Designing a minibinder against a bacterial GNAT family N-acetyltransferase

The target is a bacterial GNAT family N-acetyltransferase.

Target sequence: MKRPALRFQCLPFDLLDAGRLYQIMTLRQEVFVVEQACAYLDADGKDLLCHHILGYHPDGRLWAYARIIPPGLSYEGYVSIGRVVTAPEARRFGYGKELMAESVAYIESLYGKAPVKISAQAYLIGFYASFGFKTVGEEYLEDGIPHIGMVRGGG

Starting binder sequence: DEEEEEAQRILERLMRRFLRLLREYIREFRREGILTEEVIRRLRRVRRAAQEVMDAPGDQGERHMEEIIERLRELREEIIEEGRRRRRRRRR

Predicted structure:
């Protein structure tokens, strides 16, 4: 089966029309709420201040998403990336690398050389390092799964 | 290529297994009256870890997903035991 090429777009919240917002919230609810059969409030108020990265299947379905979090909202002095997700039907094609590459490119377009920080699973250090992230600080556990801070850019 | 496609299929199968177990455990915790907000947050963190490996597997993706499935099983046992201790304290 041929891997569809996704079309990416990056919009601040104010430029999301109702249709795009509906697609974003549908995808996040499908993956973060429905798949685990546990309710929680996924809309956390940060969305209003973020840029939203949308990756579309050629037929218009939203298959990949992330949000760019401005400096000071998650980490003082750092841009960050959150709510990274691919649609269940897109998982077989492995769009994670492409989504991260687009995210980094959009961050550079919006914020220049500003540093980016994430909390990464230790399992994924190699993945993030391939995009220029480097570990900072020491590992810590989140429910038995090791994590570490990672930073890209800055000085 | 064929190696990457096969690896991705294996990962998808492991993710489906993870989600099936997660749903089973949530139903169990609900029946036992121990599906608290704290328990939900803990399960979501393990769920997020599985999602991240699924989306960015690397060479070790299969092994990492298997370890996360085992962590989910361990977490279930911890949650059940914590719930039993809470009931014993309330009855005293």
């Amino acid at each position: 089966m041929k891997r569809p090429a996704l079309r990416f777009q990056c919009l601040p919240f104010d430029l999301l029309d109702a249709g795009r917002l509906y697609q974003i919230m549908t995808l996040r609810q499908e993956v973060f709420v429905v798949e685990q059969a546990c309710a929680y409030l996924d809309a956390d108020g940060k969305d209003l201040l973020c840029h939203h990265i949308l990756g579309y299947h050629p037929d218009g379905r939203l298959w990949a998403y992330a949000r760019i979090i401005p400096p000071g909202l998650s980490y003082e002095g750092y841009v960050s990336i959150g709510r990274v997700v691919t649609a269940p039907e897109a998982r077989r094609f492995g769009y994670g690398k492409e989504l991260m590459a687009e995210s980094v490119a959009y961050i550079e377009s919006l914020y220049g050389k500003a540093p980016v920080k994430i909390s990464a699973q230790a399992y994924l250090i190699g993945f993030y390092a391939s995009f220029g992230f480097k570990t900072v600080g020491e590992e810590y556990l989140e429910d038995g799964i090791p994590h570490i801070g990672m930073v890209r850019g800055g000085g | 290529d064929e190696e990457e496609e096969e690896a991705q299929r294996i990962l998808e199968r492991l993710m489906r297994r993870f989600l099936r177990l997660l749903r089973e455990y949530i139903r169990e915790f609900r029946r036992e009256g121990i599906l608290t907000e704290e328990v939900i947050r803990r399960l979501r963190r393990v769920r997020r870890a599985a999602q991240e490996v699924m989306d960015a597997p690397g060479d070790q993706g299969e092994r990492h997903m298997e370890e996360i499935i085992e962590r989910l099983r361990e977490l279930r046992e911890e949650i059940i035991e914590e719930g039993r201790r809470r009931r014993r304290r309330r009855r005293r």

None of these binders has been made or tested, and every structure and binding effect is a prediction.

Gain, loss or no change in predicted binding from Q8R?

Result: Gain. In the binder's first helix, Q8 hydrogen-bonds to the backbone of target R91 and rests against R92. The new arginine bonds to the backbone of target R92 and lies along both R92 and F93, while binder R45 picks up contact with target E142. The longer reach probably outweighs the cost of bringing positive charges together. This variant becomes the incumbent, the design on which the next change is made.

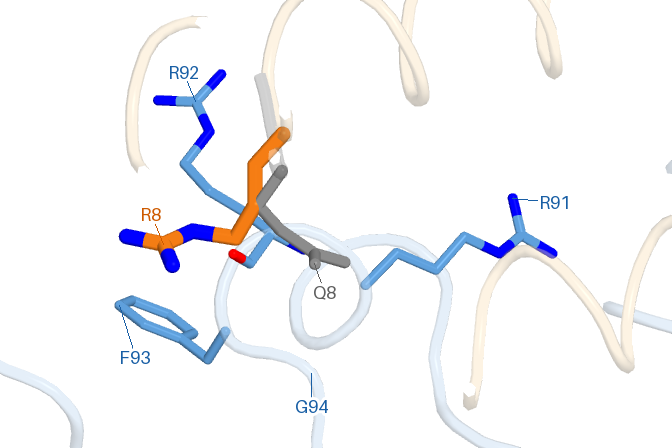
Q8R beside target R91, R92, F93 and G94, with the old side chain gray, the new one orange and target residues blue. These views use one predicted model apiece and draw its polar contacts as dashes; only those that persist from model to model count as bonds in the text.

Describe the change in predicted affinity resulting from L19Y.

Result: Predicted affinity falls sharply. Binder L19, in the first helix, sits against target E35. Tyrosine trades that contact for a hydrogen bond to target R91, and binder R47 shifts from target E35 toward F32. The larger, rigid ring may fit poorly where leucine lies comfortably. The incumbent keeps L19.

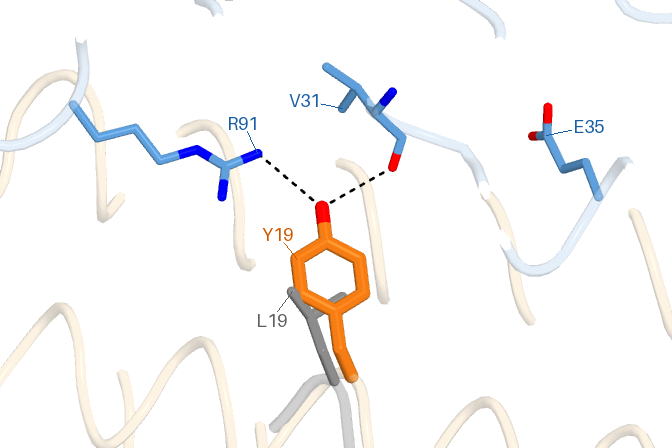
L19Y with target V31, E35 and R91.

What does R47G do to modelled binding?

Result: It strengthens modelled binding. Binder R47, in the second helix, forms a salt bridge with target E35 and a hydrogen bond to the V31 backbone, but lies near the positive target R91. Glycine gives up these interactions and bonds through its backbone to target Q36. Binder R48 also gains contact with target F32. Relief from repulsion or crowding plausibly repays the lost salt bridge. R47G joins Q8R in the incumbent.

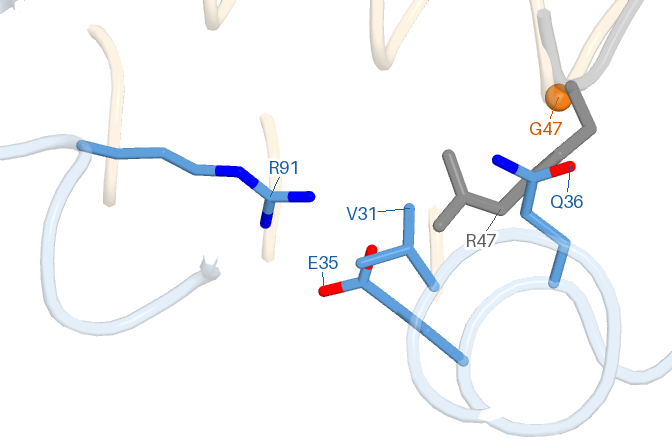
R47G with target V31, E35, Q36 and R91.

Is M15F+M54V+E67F predicted to bring a gain, a loss or no change?

Result: A large loss. In the incumbent, binder M15 in the first helix grazes target E35 and R91, M54 in the second meets target R91, and E67 in the third meets target Y123. The variant docks differently, with F15 against target L141 and neither V54 nor F67 in lasting contact. Short, branched valine may be a poor substitute for methionine in a helix, but no single change can be blamed. The incumbent stands.

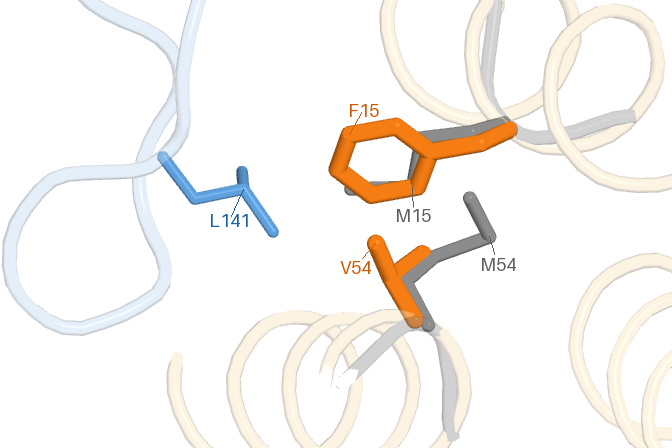
M15F and M54V with target L141, the old binder laid onto the new pose.

Describe how predicted affinity responds to R8N.

Result: Predicted affinity falls steeply. In the current incumbent, binder R8 bonds to the backbone of target R91 and leans on R92. Asparagine keeps neither contact, and binder Q51 also leaves target V31. Shorter than either glutamine or arginine, it probably cannot span the gap. R8 stays.

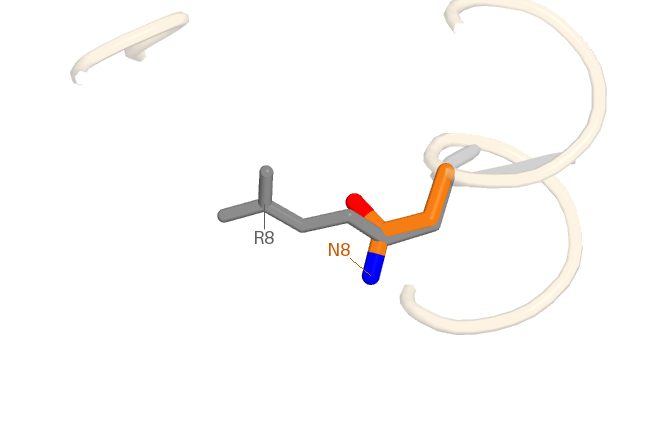
R8N, with the old binder laid onto the new pose.

What is R42V+E52R+A56M expected to do to binding?

Result: It greatly weakens predicted binding. Binder R42 and E52, both in the second helix, contact target D143 and hydrogen-bond to target Q121, respectively. A56, in the following loop, rests on target F127. The variant adopts another pose in which none of these positions holds the target. Lost charge pairing, charge reversal and added bulk are all possible causes. All three changes are dropped.

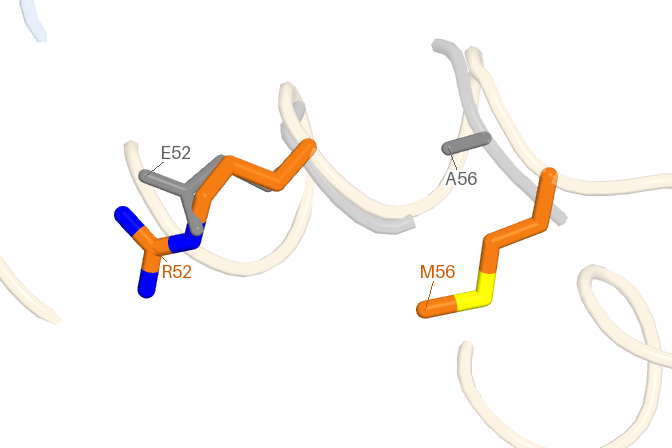
E52R and A56M, with the old binder superimposed on the new pose.

Gain, loss or no change in computed binding from E12W+I40R+A56I?

Result: Loss. Binder E12, in the first helix, only brushes target R92, whereas tryptophan lies against target P88 and R91. Arginine at position 40, in the second helix, firms up a faint contact with target C38. Isoleucine at 56 reaches target L124 as well as F127. However, binder E67 and I68 both leave target Y123, which may cost more than the new contacts return. The individual effects cannot be separated, and the incumbent remains.

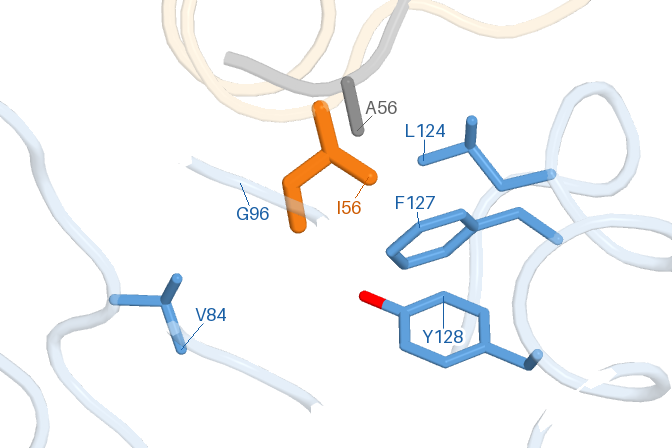
A56I with target V84, G96, L124, F127 and Y128.

Describe the effect of A49Y on predicted affinity.

Result: Predicted affinity drops a long way. Binder A49, in the second helix, sits against target I145. Tyrosine adds contacts with target Q121 and H147 and hydrogen bonds to E142 and D143. Meanwhile binder R42 leaves target D143, and binder Q51 and D55 lose their bonds to the backbones of target V84 and T86. The ring seems to win its own contacts by unseating the rest of the helix. A49 is retained.

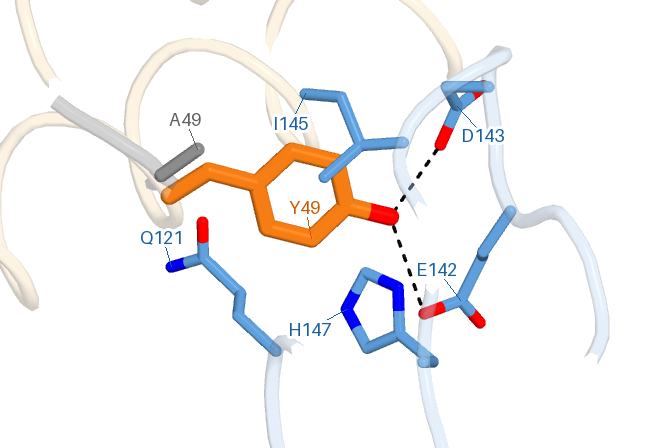
A49Y with target Q121, E142, D143, I145 and H147.

What does R45Y do to predicted binding?

Result: It weakens predicted binding severely. Binder R45, in the second helix, forms salt bridges with target E142 and D143. Tyrosine finds no stable partner, and binder R48 and Q51 lose touch with target F32 and V31. This acidic patch appears to need a positive charge, which a neutral ring cannot supply. The incumbent keeps R45.

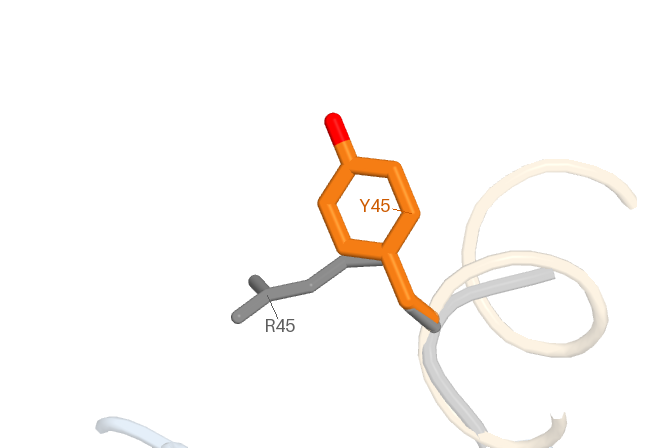
R45Y, with the old binder laid onto the new pose.

Gain, loss or no change in modelled binding from R71K?

Result: Essentially no change. Binder R71, in the third helix, bonds to the backbone of target G144 and lies against G144 and I145. Lysine keeps the charge but only skims those residues and target Y123, suggesting that the arginine's hydrogen bond contributes little. The incumbent retains R71.

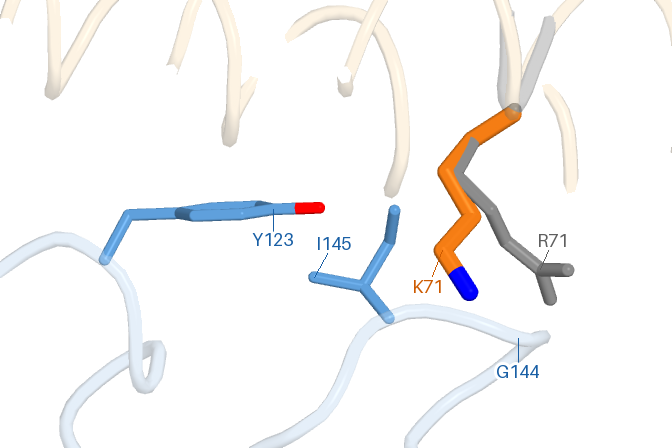
R71K with target Y123, G144 and I145.

Describe the change in predicted affinity resulting from R8H+R44Y+A49E.

Result: Predicted affinity falls sharply. In the incumbent, binder R8 engages target R91 and R92, R44 in the second helix lies on target C38 and Y40, and A49 meets target I145. The variant cannot be placed reliably on the target, so there are no new contacts to interpret. Shortening position 8 and enlarging position 49 both echo earlier losses, though neither is isolated here. The incumbent is unchanged.

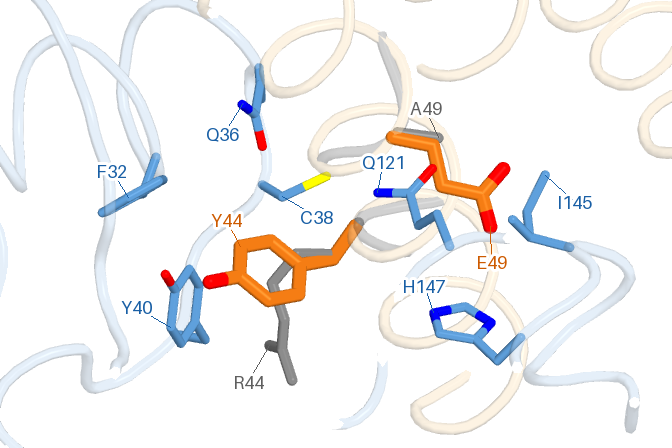
R44Y and A49E laid onto the earlier design's pose, with target F32, Q36, C38, Y40, Q121, I145 and H147.

What does A49D do to computed binding?

Result: It greatly weakens computed binding. The alanine's contact with target I145 disappears, aspartate finds no lasting replacement, and the binder changes pose. A carboxylate is probably unwelcome beside hydrophobic I145 and the target's acidic E142 and D143. Together with A49Y, this points to a site suited to a small, nonpolar side chain. A49 stays.

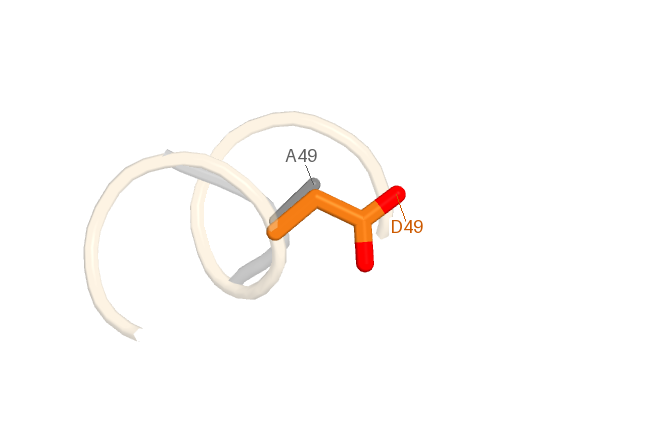
A49D, with the old binder superimposed on the new pose.

Is L43I predicted to bring a gain, a loss or no change?

Result: No appreciable change. Binder L43, in the second helix, makes glancing contact with target C38. Isoleucine sits more fully against it, and binder E12 gains contact with target R92. These additions apparently count for little, and the incumbent keeps L43.

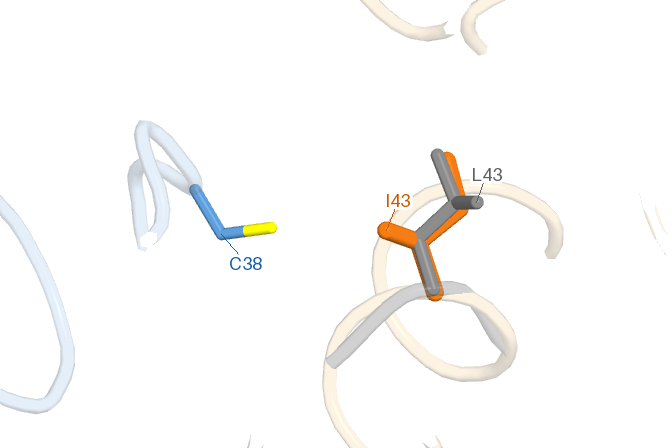
L43I with target C38.

Describe how predicted affinity responds to M15F+H64Y+E67F.

Result: Predicted affinity rises. Binder F15 settles against target E35 and R91, which methionine only grazes. In the third helix, Y64 stays against target Y123 but exchanges the histidine's bond to that residue's backbone for one to target Q121. Position 67 moves from target Y123 to P146, a good nonpolar partner for an aromatic ring. Binder V53 and P57 also gain contact with target Y123, while I68 loses it.

M15F and E67F also appear in the heavy loss with M54V, so their company matters. Keeping M54, adding Y64, or both could explain the difference. All three changes enter the incumbent.

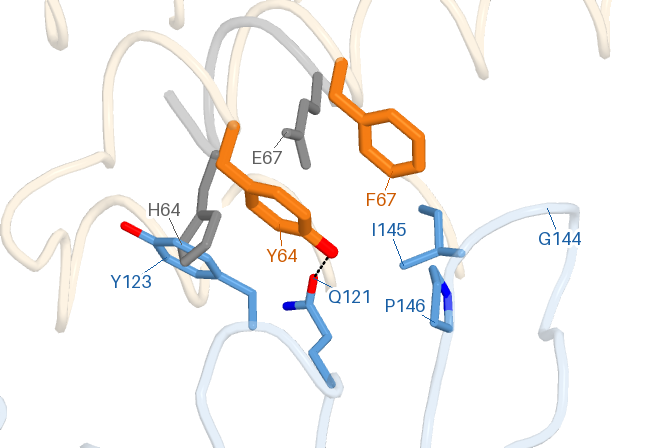
H64Y and E67F with target Q121, Y123, G144, I145 and P146.

What is G58N expected to do to binding?

Result: It weakens predicted binding. Binder G58, in the loop before the third helix, scarcely meets target Y123. Asparagine lies against Y123 and bonds to it through both backbone and side chain, but binder P57 and Q60 lose their own backbone bonds to it. Glycine's flexibility may allow a loop shape that holds the tyrosine better. G58 stays.

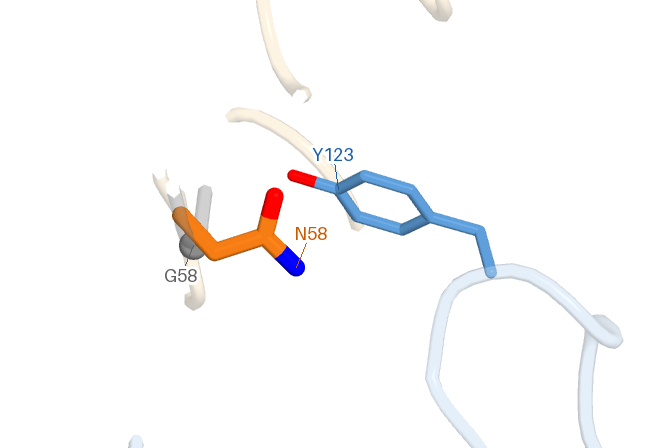
G58N with target Y123.

The best design overall is Q8R+M15F+R47G+H64Y+E67F. Its interface is confidently modelled, and it is predicted to bind far better than the starting design.

Final binder sequence: DEEEEEARRILERLFRRFLRLLREYIREFRREGILTEEVIRRLRRVGRAAQEVMDAPGDQGERYMEFIIERLRELREEIIEEGRRRRRRRRR

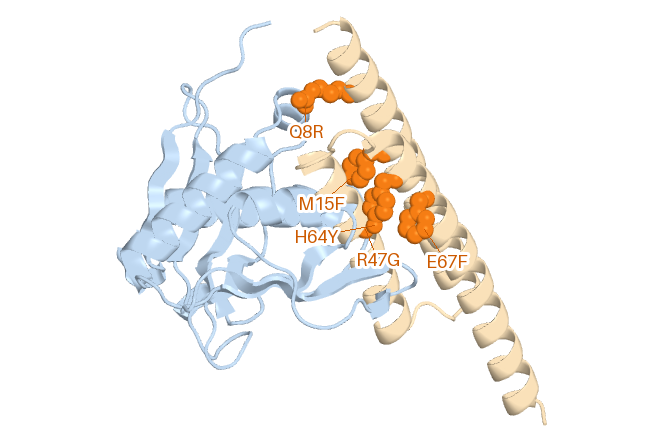
The final complex, with the target pale blue, the binder pale orange and side chains that differ from the start as orange spheres.

The predictions favor a binder whose second helix sits closely along the target. That helix presents positive R42 and R45 to the target's acidic E142 and D143 patch, and small, nonpolar A49 to target I145. Its polar Q51, E52 and D55 hydrogen-bond to the target's V84 backbone, Q121 and T86, while M54 lies against target R91. Near that same arginine, glycine is preferred to arginine at binder position 47.

Around this helix, the predictions favor a long side chain at binder position 8 to reach target R91 and R92, leucine at 19 against target E35, and glycine at 58 beside target Y123. Aromatic residues at binder positions 15, 64 and 67 help as a set, while 43 and 71 tolerate conservative changes.

The predictions argue against bulk or negative charge at binder position 49, a short side chain at 8, and tyrosine at 19 or 45. They also caution against judging a side chain by its own contacts alone, since it can displace those its neighbors already make.